Engineer: This fimbrial protein from Pseudomonadota offers a mix of backbone groups, hydrophobic side chains and charges. How can a small binder cover them and repay the cost of displacing water from the polar ones?

The target is: MKKITMLMSAVGLAAAFGANVAHASDGSVLFQGAVIASTCKISNVSANGNVTVMLPNVGTAQLSAAGKSAGRTPFSFQLTGCSTAAYAPTQVAVAFEPGPAVNLATGRLKPTGTANPAANVEIGLLNDTYQPIKVGAAFEDQSSQVVKIVDGGATLQYAAEYVATGVATAGDASTYVTYSLVYP

The starting 67-residue minibinder is: GPPPKKRYEYELEFDDEDLEEIARMFHELKKRSKRAKLTEKLNGDFILTGEGDDYVITFYFRRRRHQ

This is the structural model for those sequences.
């Protein structure tokens, strides 16, 4: 009894919503033979699934006042092997998760190094129209783009950039982000 | 302000033979909610979320792991 058996029937799902839970016998149970065979594979990342974004070195003159940006660097997730079965998701996005490096007030990533960290600089993420992503926000508020899965594949384009929060100082601006796949 | 939404949370274990049922639950949740999404974590767990005017429902699907 370790499976999510059909205690999760259509009636159980309606009960979970707390609306109109009056009658199990009034509900219908739709059984469809659909198999989500696997997760989408991310074919352009390390075997650990880690995302590495290498930004260029920039001079502090390019980051001389809050709001200035520099070093915009494209990166992407290339998904393959997505299920094409019935009921399989047809759209996908990346959600950039909250974590210790995330500044929730700005939606950007803070430098996390302890040896000679750069001050007054964060790393911002941009969607496929170069609009800021609110890292760590609820997915619906992040502005991360949703793309269609076509022939079991999808490509999600992003960019990263330095963003000054004041007069930036030279130093290590390395940071990190945790992510997940969201199927709307 | 408006009252807080009622929250429903469930934790369930699953393995690969349950994936079809998870997909069906997502399909049904999309029909019944204003918003629904399925989140796949890198560790293979899923989170299924539906949201309406007065509720949020969340299923945490933990992939069964050998211990």
């Amino acid at each position: 009894m370790k499976k999510i058996t059909m205690l999760m029937s259509a009636v159980g799902l309606a009960a979970a919503f707390g609306a109109n839970v009056a009658h199990a016998s009034d509900g219908s149970v739709l059984f469809q033979g659909a198999v989500i065979a696997s997760t989408c594979k991310i074919s352009n990342v390390s075997a650990n699934g880690n995302v590495t974004v290498m930004l260029p070195n920039v001079g502090t003159a390019q980051l001389s006042a809050a709001g200035k940006s520099a070093g915009r660097t494209p990166f992407s997730f290339q998904l393959t092997g997505c299920s094409t079965a019935a009921y399989a998701p047809t759209q996908v996005a990346v959600a950039f998760e909250p974590g210790p490096a995330v500044n929730l007030a700005t939606g950007r990533l803070k430098p996390t190094g302890t040896a000679n960290p750069a001050a007054n600089v964060e790393i911002g993420l941009l969607n496929d129209t170069y609009q800021p992503i609110k890292v760590g926000a609820a997915f619906e508020d992040q502005s991360s783009q949703v793309v269609k899965i076509v022939d079991g594949g999808a490509t999600l384009q992003y960019a990263a950039e330095y963003v000054a929060t004041g007069v930036a100082t030279a130093g290590d601006a390395s940071t990190y982000v945790t992510y997940s796949l969201v199927y709307p | 302000g408006p009252p807080p939404k009622k929250r429903y949370e469930y934790e369930l274990e699953f393995d690969d033979e349950d994936l079809e049922e998870i997909a069906r639950m997502f399909h049904e949740l999309k029909k019944r909610s204003k918003r629904a999404k399925l989140t796949e974590k890198l560790n293979g767990d899923f989170i299924l979320t539906g949201e309406g005017d007065d509720y949020v429902i969340t299923f945490y699907f933990r992939r069964r792991r050998h211990q």

Analyst: Every structure and binding outcome here is computed, and none is measured. Initially, binder Leu38 and Glu40 in strand 2 pair with the backbone of target Tyr183 and Leu181, while helix 1 reaches target Tyr87. Each round is compared with the incumbent, the best design so far.

Engineer: Binder Ile57, in strand 4, has no stable target contact. Does I57M leave binding unchanged?

Analyst: Yes, predicted binding is about the same. The pose shifts, but methionine finds no lasting partner either. The swap is dropped.

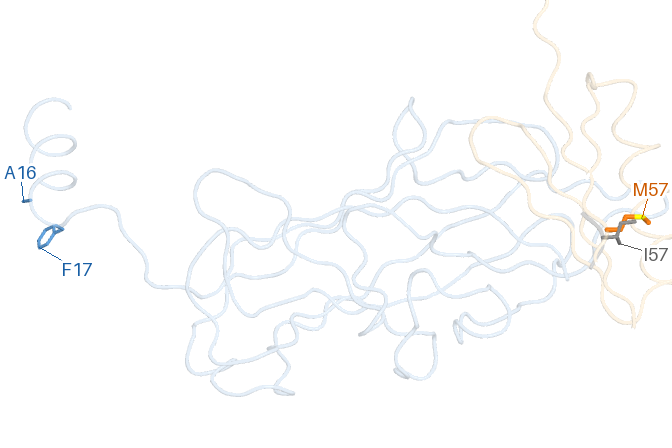
I57M near target Ala16 and Phe17, with the old side chain gray, the new one orange and target residues blue. Throughout, dashed lines are the polar contacts of just the one model drawn; some don't hold up in repeat predictions, and the text doesn't count them.

Engineer: Binder loop residue Arg64 grazes target Lys2 and Lys3. If the incumbent acquires R64H, which way does binding move?

Analyst: Probably nowhere; the prediction stays flat. Histidine loses those apparently dispensable contacts as the pose shifts. The incumbent stays.

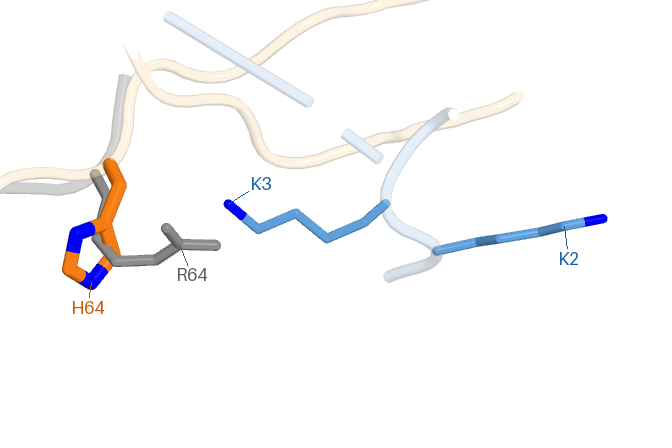
R64H with target Lys2 and Lys3.

Engineer: Binder Tyr8 in strand 1 lacks steady contacts, while Glu17 in helix 1 forms a salt bridge with target Lys3. If we make Y8F and E17A, do we lose affinity?

Analyst: No, predicted affinity holds. The bridge and packing against target Ile4 disappear in a shifted pose, suggesting that this segment contributes little. Neither swap is kept.

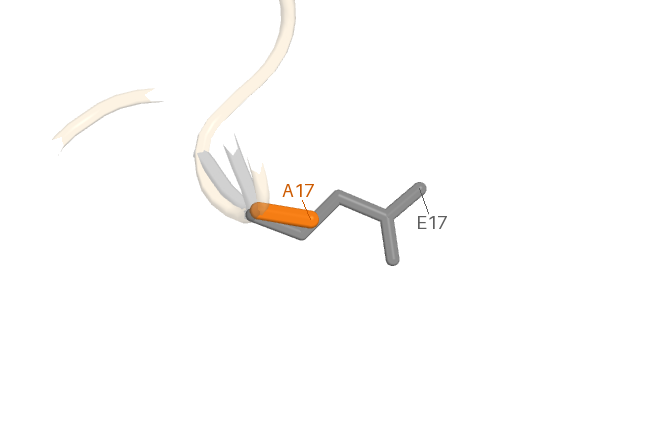
E17A, with the old binder laid onto the new pose and no target residue close enough to draw.

Engineer: Binder Leu12 in strand 1 touches target Ile4 and Met8; binder Asp18 in helix 1 also meets Ile4. Are L12Y and D18I together enhancing, neutral or detrimental?

Analyst: Neutral in the prediction, so the incumbent stands. The pose moves, the tyrosine only brushes target Phe17, and the isoleucine has no steady partner.

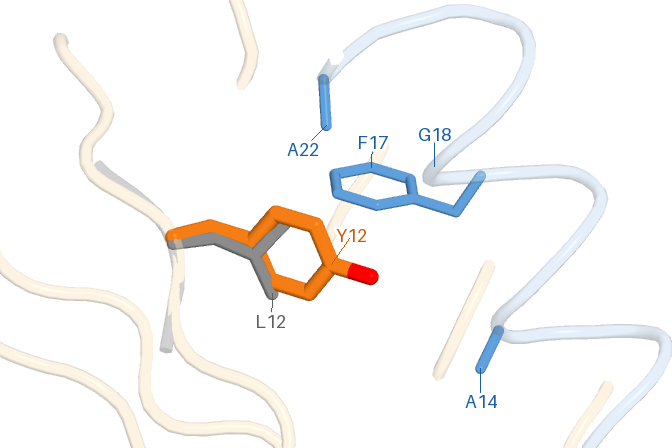
L12Y near target Ala14, Phe17, Gly18 and Ala22, with the old binder laid onto the new pose.

Engineer: Binder Glu20 in helix 1 has no stable contact. Binder Glu40, besides its backbone pairing, packs against and hydrogen-bonds to target Tyr183. Do E20Q and E40A leave binding intact?

Analyst: No, they impair predicted binding and are dropped. In a shifted pose, the glutamine grazes target Ala85. Alanine keeps the backbone pairing but loses Tyr183, the likelier cause, though neither swap is isolated.

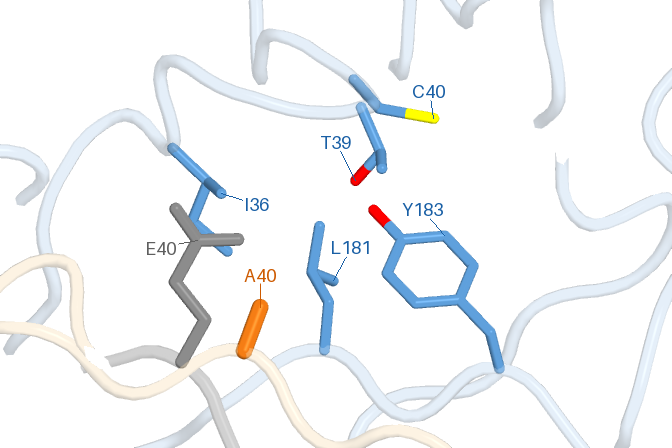
E40A with target Ile36, Thr39, Cys40, Leu181 and Tyr183.

Engineer: Binder Ala23 in helix 1 rests against target Tyr87. Gain, loss or no change from A23W?

Analyst: A predicted gain, giving a new incumbent. Tryptophan hydrogen-bonds to target Thr39 and packs against it, Ser83, Ala85, Tyr87, Ala88 and Pro89. Its broad ring probably bridges loops that a methyl group cannot span. The binder also repositions, releasing target Ile4 and bringing its own Asp16 against target Ile36 and Ala37.

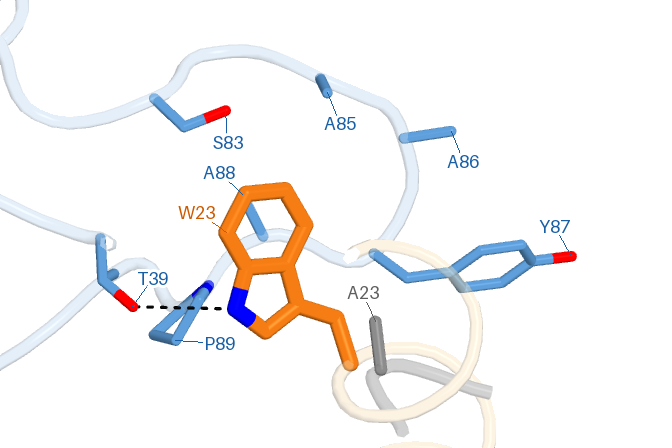
A23W with target Thr39, Ser83, Ala85, Tyr87, Ala88 and Pro89.

Engineer: Binder Lys37 in strand 2 touches target Phe139 and Val182 and forms a salt bridge with Glu140. Binder Phe46 in strand 3 skims target Thr39. Do K37Y and F46Y leave binding unchanged?

Analyst: No, predicted binding goes up, and both carry forward. Binder Tyr37 gives up the bridge, retains the packing and adds target Pro184. Binder Tyr46 packs against target Thr39 and hydrogen-bonds to its backbone and side chain. Broader packing, the added hydroxyl at 46, or both could explain the gain.

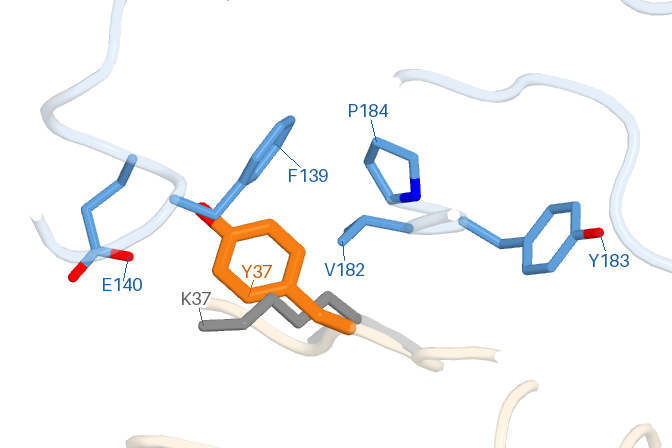
K37Y with target Phe139, Glu140, Val182, Tyr183 and Pro184.

Engineer: Near that Tyr37, binder Arg35 forms a salt bridge with target Glu140. Given R35Q and Y37H, where would binding move?

Analyst: Probably nowhere, by the prediction, so neither is kept. Glutamine still touches Glu140. Histidine packs less widely but hydrogen-bonds to Glu140, perhaps compensating.

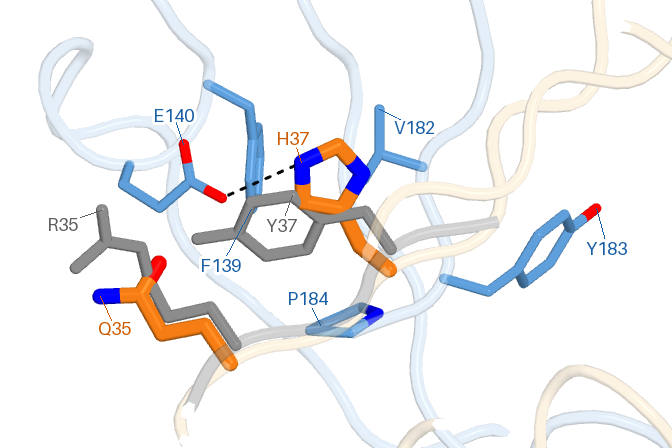
Y37H and R35Q with target Phe139, Glu140, Val182 and Pro184.

Engineer: Binder Arg63 in strand 4 lies against target Ile36 and hydrogen-bonds to the backbone of target Ala37. Do we lose affinity with R63K?

Analyst: No, modelled affinity is kept, as is the incumbent. Lysine preserves the hydrogen bond without the packing, which may therefore matter little.

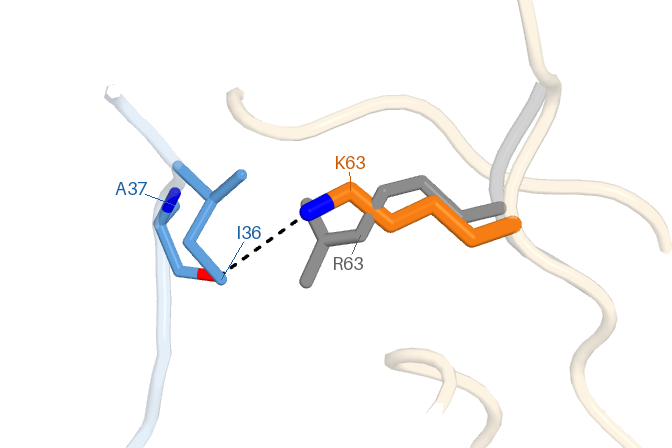
R63K with target Ile36 and Ala37.

Engineer: The binder's own Thr39, in strand 2, lightly touches target Ser180, Leu181 and Val182. Classify T39M plus R63Q, replacing that same arginine: enhancing, neutral or detrimental?

Analyst: Detrimental to predicted affinity; both are dropped. Methionine settles against Ser180 and Val182, and glutamine keeps the backbone bond. However, binder Asp16 loses its hold on target Ile36 and its hydrogen bond to target Ala37. That may outweigh the new packing, but blame cannot be assigned to either swap.

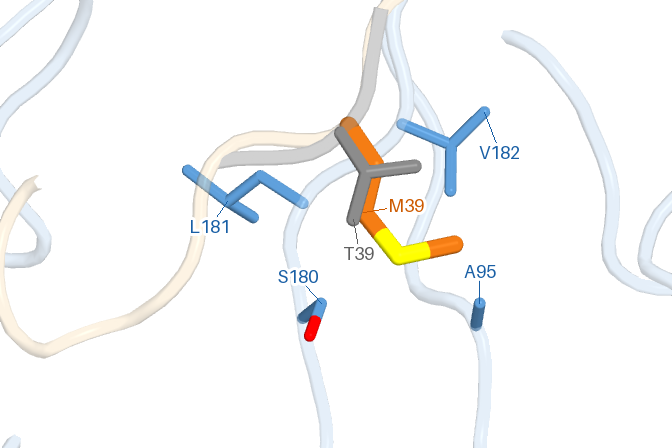
T39M with target Ala95, Ser180, Leu181 and Val182.

Engineer: Binder Lys30 in helix 1 hydrogen-bonds to the backbone of target Pro184, and binder Tyr46 bonds to target Thr39. Do K30H and Y46W leave binding intact?

Analyst: No, predicted binding falls sharply, and the incumbent stays. Histidine scarcely reaches Pro184. Tryptophan packs against target Thr39 and Tyr183 without tyrosine's hydrogen bonds, and binder Asp16 disengages. Extra bulk seems a poor substitute for the polar contacts lost at both positions.

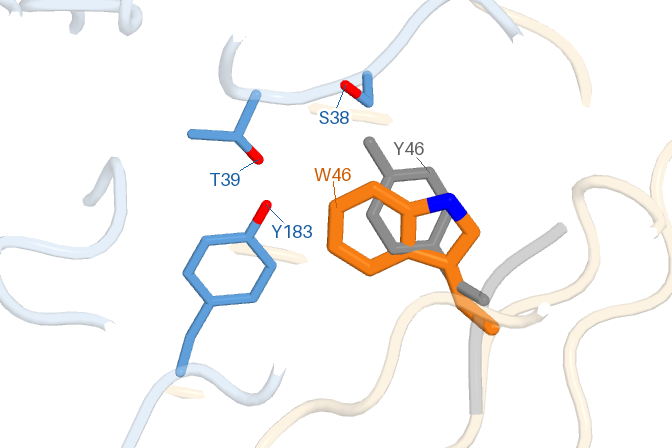
Y46W with target Ser38, Thr39 and Tyr183.

Engineer: Binder Glu40 now hydrogen-bonds to the backbone of target Thr39 and Cys40, alongside its Leu181 and Tyr183 contacts. Gain, loss or no change from E40K?

Analyst: A large predicted loss, so it is rejected. No reliable pose emerges, leaving the contacts unknown. Plausibly, a positive hydrogen-bond donor cannot serve where a carboxylate accepts bonds.

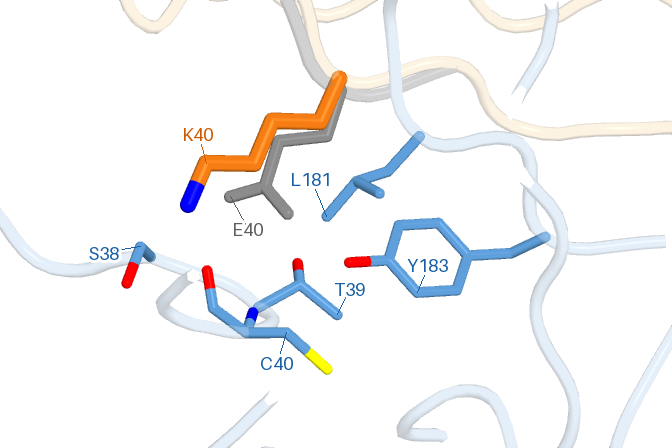
E40K laid onto the earlier design's pose, with target Ser38, Thr39, Cys40, Leu181 and Tyr183.

Engineer: At that same glutamate, does E40D leave binding unchanged?

Analyst: Yes, essentially unchanged in the prediction, so glutamate stays. The shorter aspartate loses the loop bonds but retains target Leu181 and Tyr183, suggesting that either acid suffices.

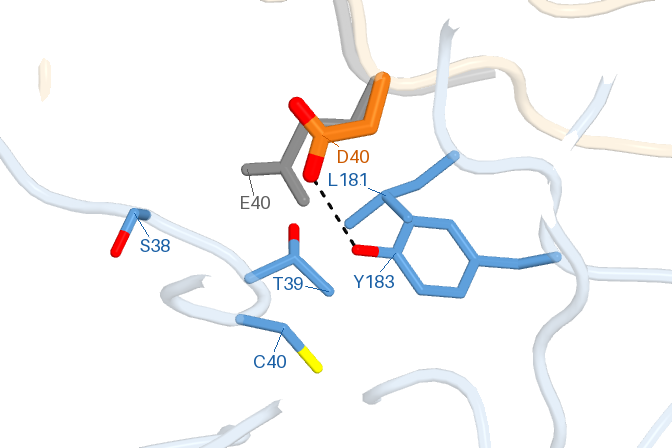
E40D with target Ser38, Thr39, Cys40, Leu181 and Tyr183.

Engineer: Binder Thr39 skims the target strand, and binder loop residue Leu42 brushes target Asn48, Gly49 and Tyr179. With T39V and L42R, which way would binding move?

Analyst: Most likely nowhere; predicted binding is flat and neither is adopted. Valine's contacts remain slight, and arginine leans on Tyr179 without evident benefit.

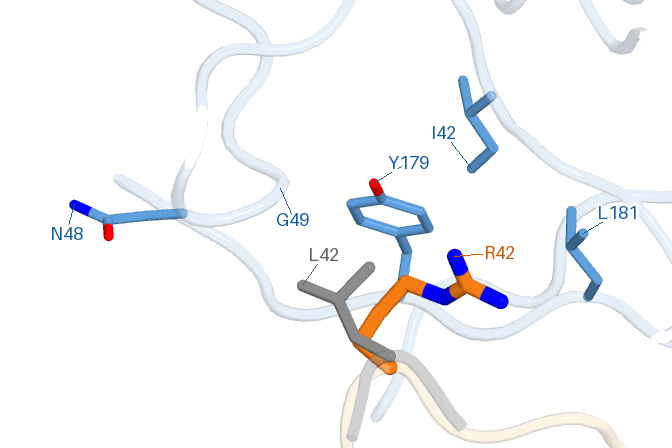
L42R with target Ile42, Asn48, Gly49, Tyr179 and Leu181.

Engineer: Take binder Thr39, with its light contacts, and Glu40, linking the target's loop and strand. If we make T39I and E40D, do we lose affinity?

Analyst: No, we gain predicted affinity, and this becomes the incumbent. Aspartate behaves as before, isoleucine still only grazes the strand, and binder Tyr37 gains a hydrogen bond to target Glu140. Since E40D alone is neutral, isoleucine appears to contribute, alone or with aspartate. Its own contacts do not explain why.

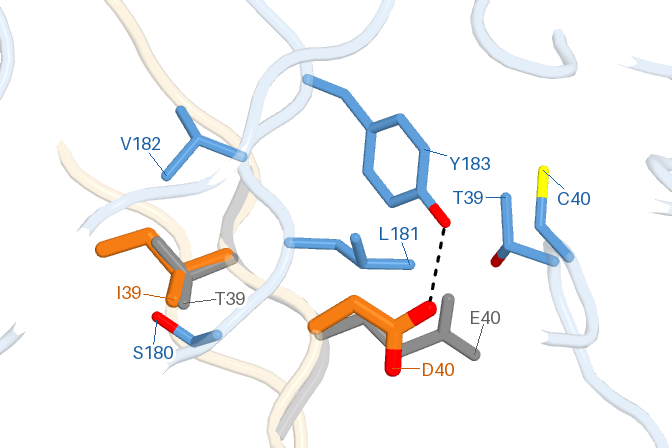
E40D and T39I near target Thr39, Cys40 and Ser180 through Tyr183, with the old binder laid onto the new pose.

Engineer: Binder Tyr8 still has no steady partner. Is Y8D enhancing, neutral or detrimental?

Analyst: Neutral, as modelled, and not retained. The pose shifts, but aspartate does not engage the target either.

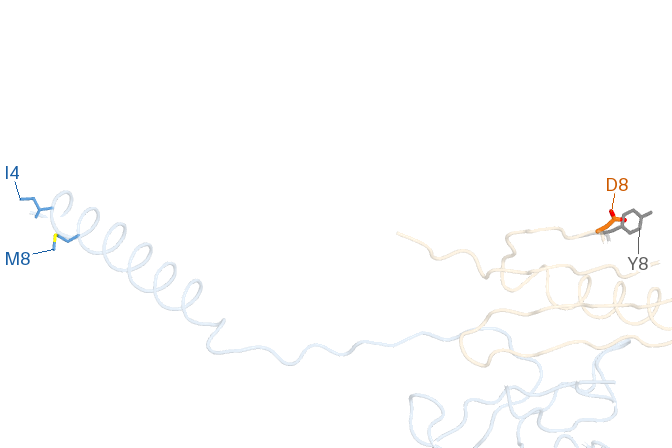
Y8D with target Ile4 and Met8.

Engineer: Binder Ala36 in strand 2 grazes target Tyr183 and Pro184, while binder Tyr46 holds target Thr39. Do A36V and Y46H leave binding intact?

Analyst: No, they severely impair predicted binding and are discarded. The pose shifts, valine adds no contact, and histidine has no steady partner. Losing tyrosine's reach and hydroxyl is the likely cause, consistent with the Y46W round, although neither round isolates that position.

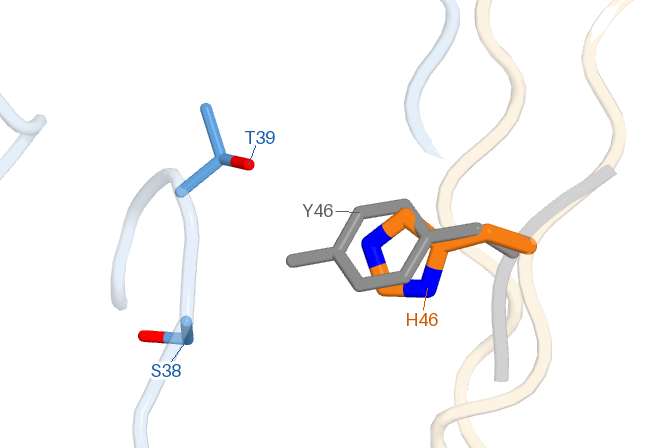
Y46H with target Ser38 and Thr39.

Engineer: Which design is best overall?

Analyst: The one carrying A23W, K37Y, T39I, E40D and F46Y. It is predicted to bind far better than the start, with a confidently modelled interface.

Its sequence is: GPPPKKRYEYELEFDDEDLEEIWRMFHELKKRSKRAYLIDKLNGDYILTGEGDDYVITFYFRRRRHQ

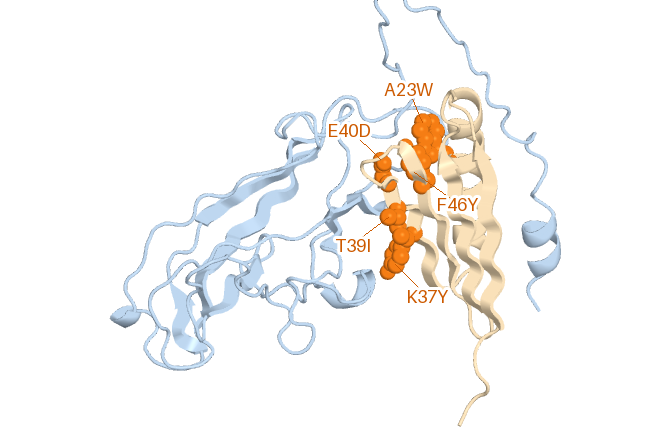
The final complex, with the target pale blue, the binder pale orange and side chains that differ from the start as orange spheres.

Engineer: What does this target want from a binder?

Analyst: The predictions favor a strand that pairs with target Tyr183 and Leu181 through binder positions 38 and 40, supported by side chains reaching the neighboring loops. On the binder, that means tryptophan at 23 for broad packing, probably tyrosine at 46 to hydrogen-bond with target Thr39, and an acid at 40 to bond with target Tyr183. Isoleucine at 39 is favored alongside aspartate at 40. Tyrosine at 37 suits the patch around target Glu140 and Val182, though histidine is tolerated alongside glutamine at 35.

Avoid lysine at binder position 40. Paired swaps also caution against alanine there, replacing binder Tyr46, or loosening binder Asp16 from its loop contacts. Swaps near the target's N-terminal segment bring no predicted gain.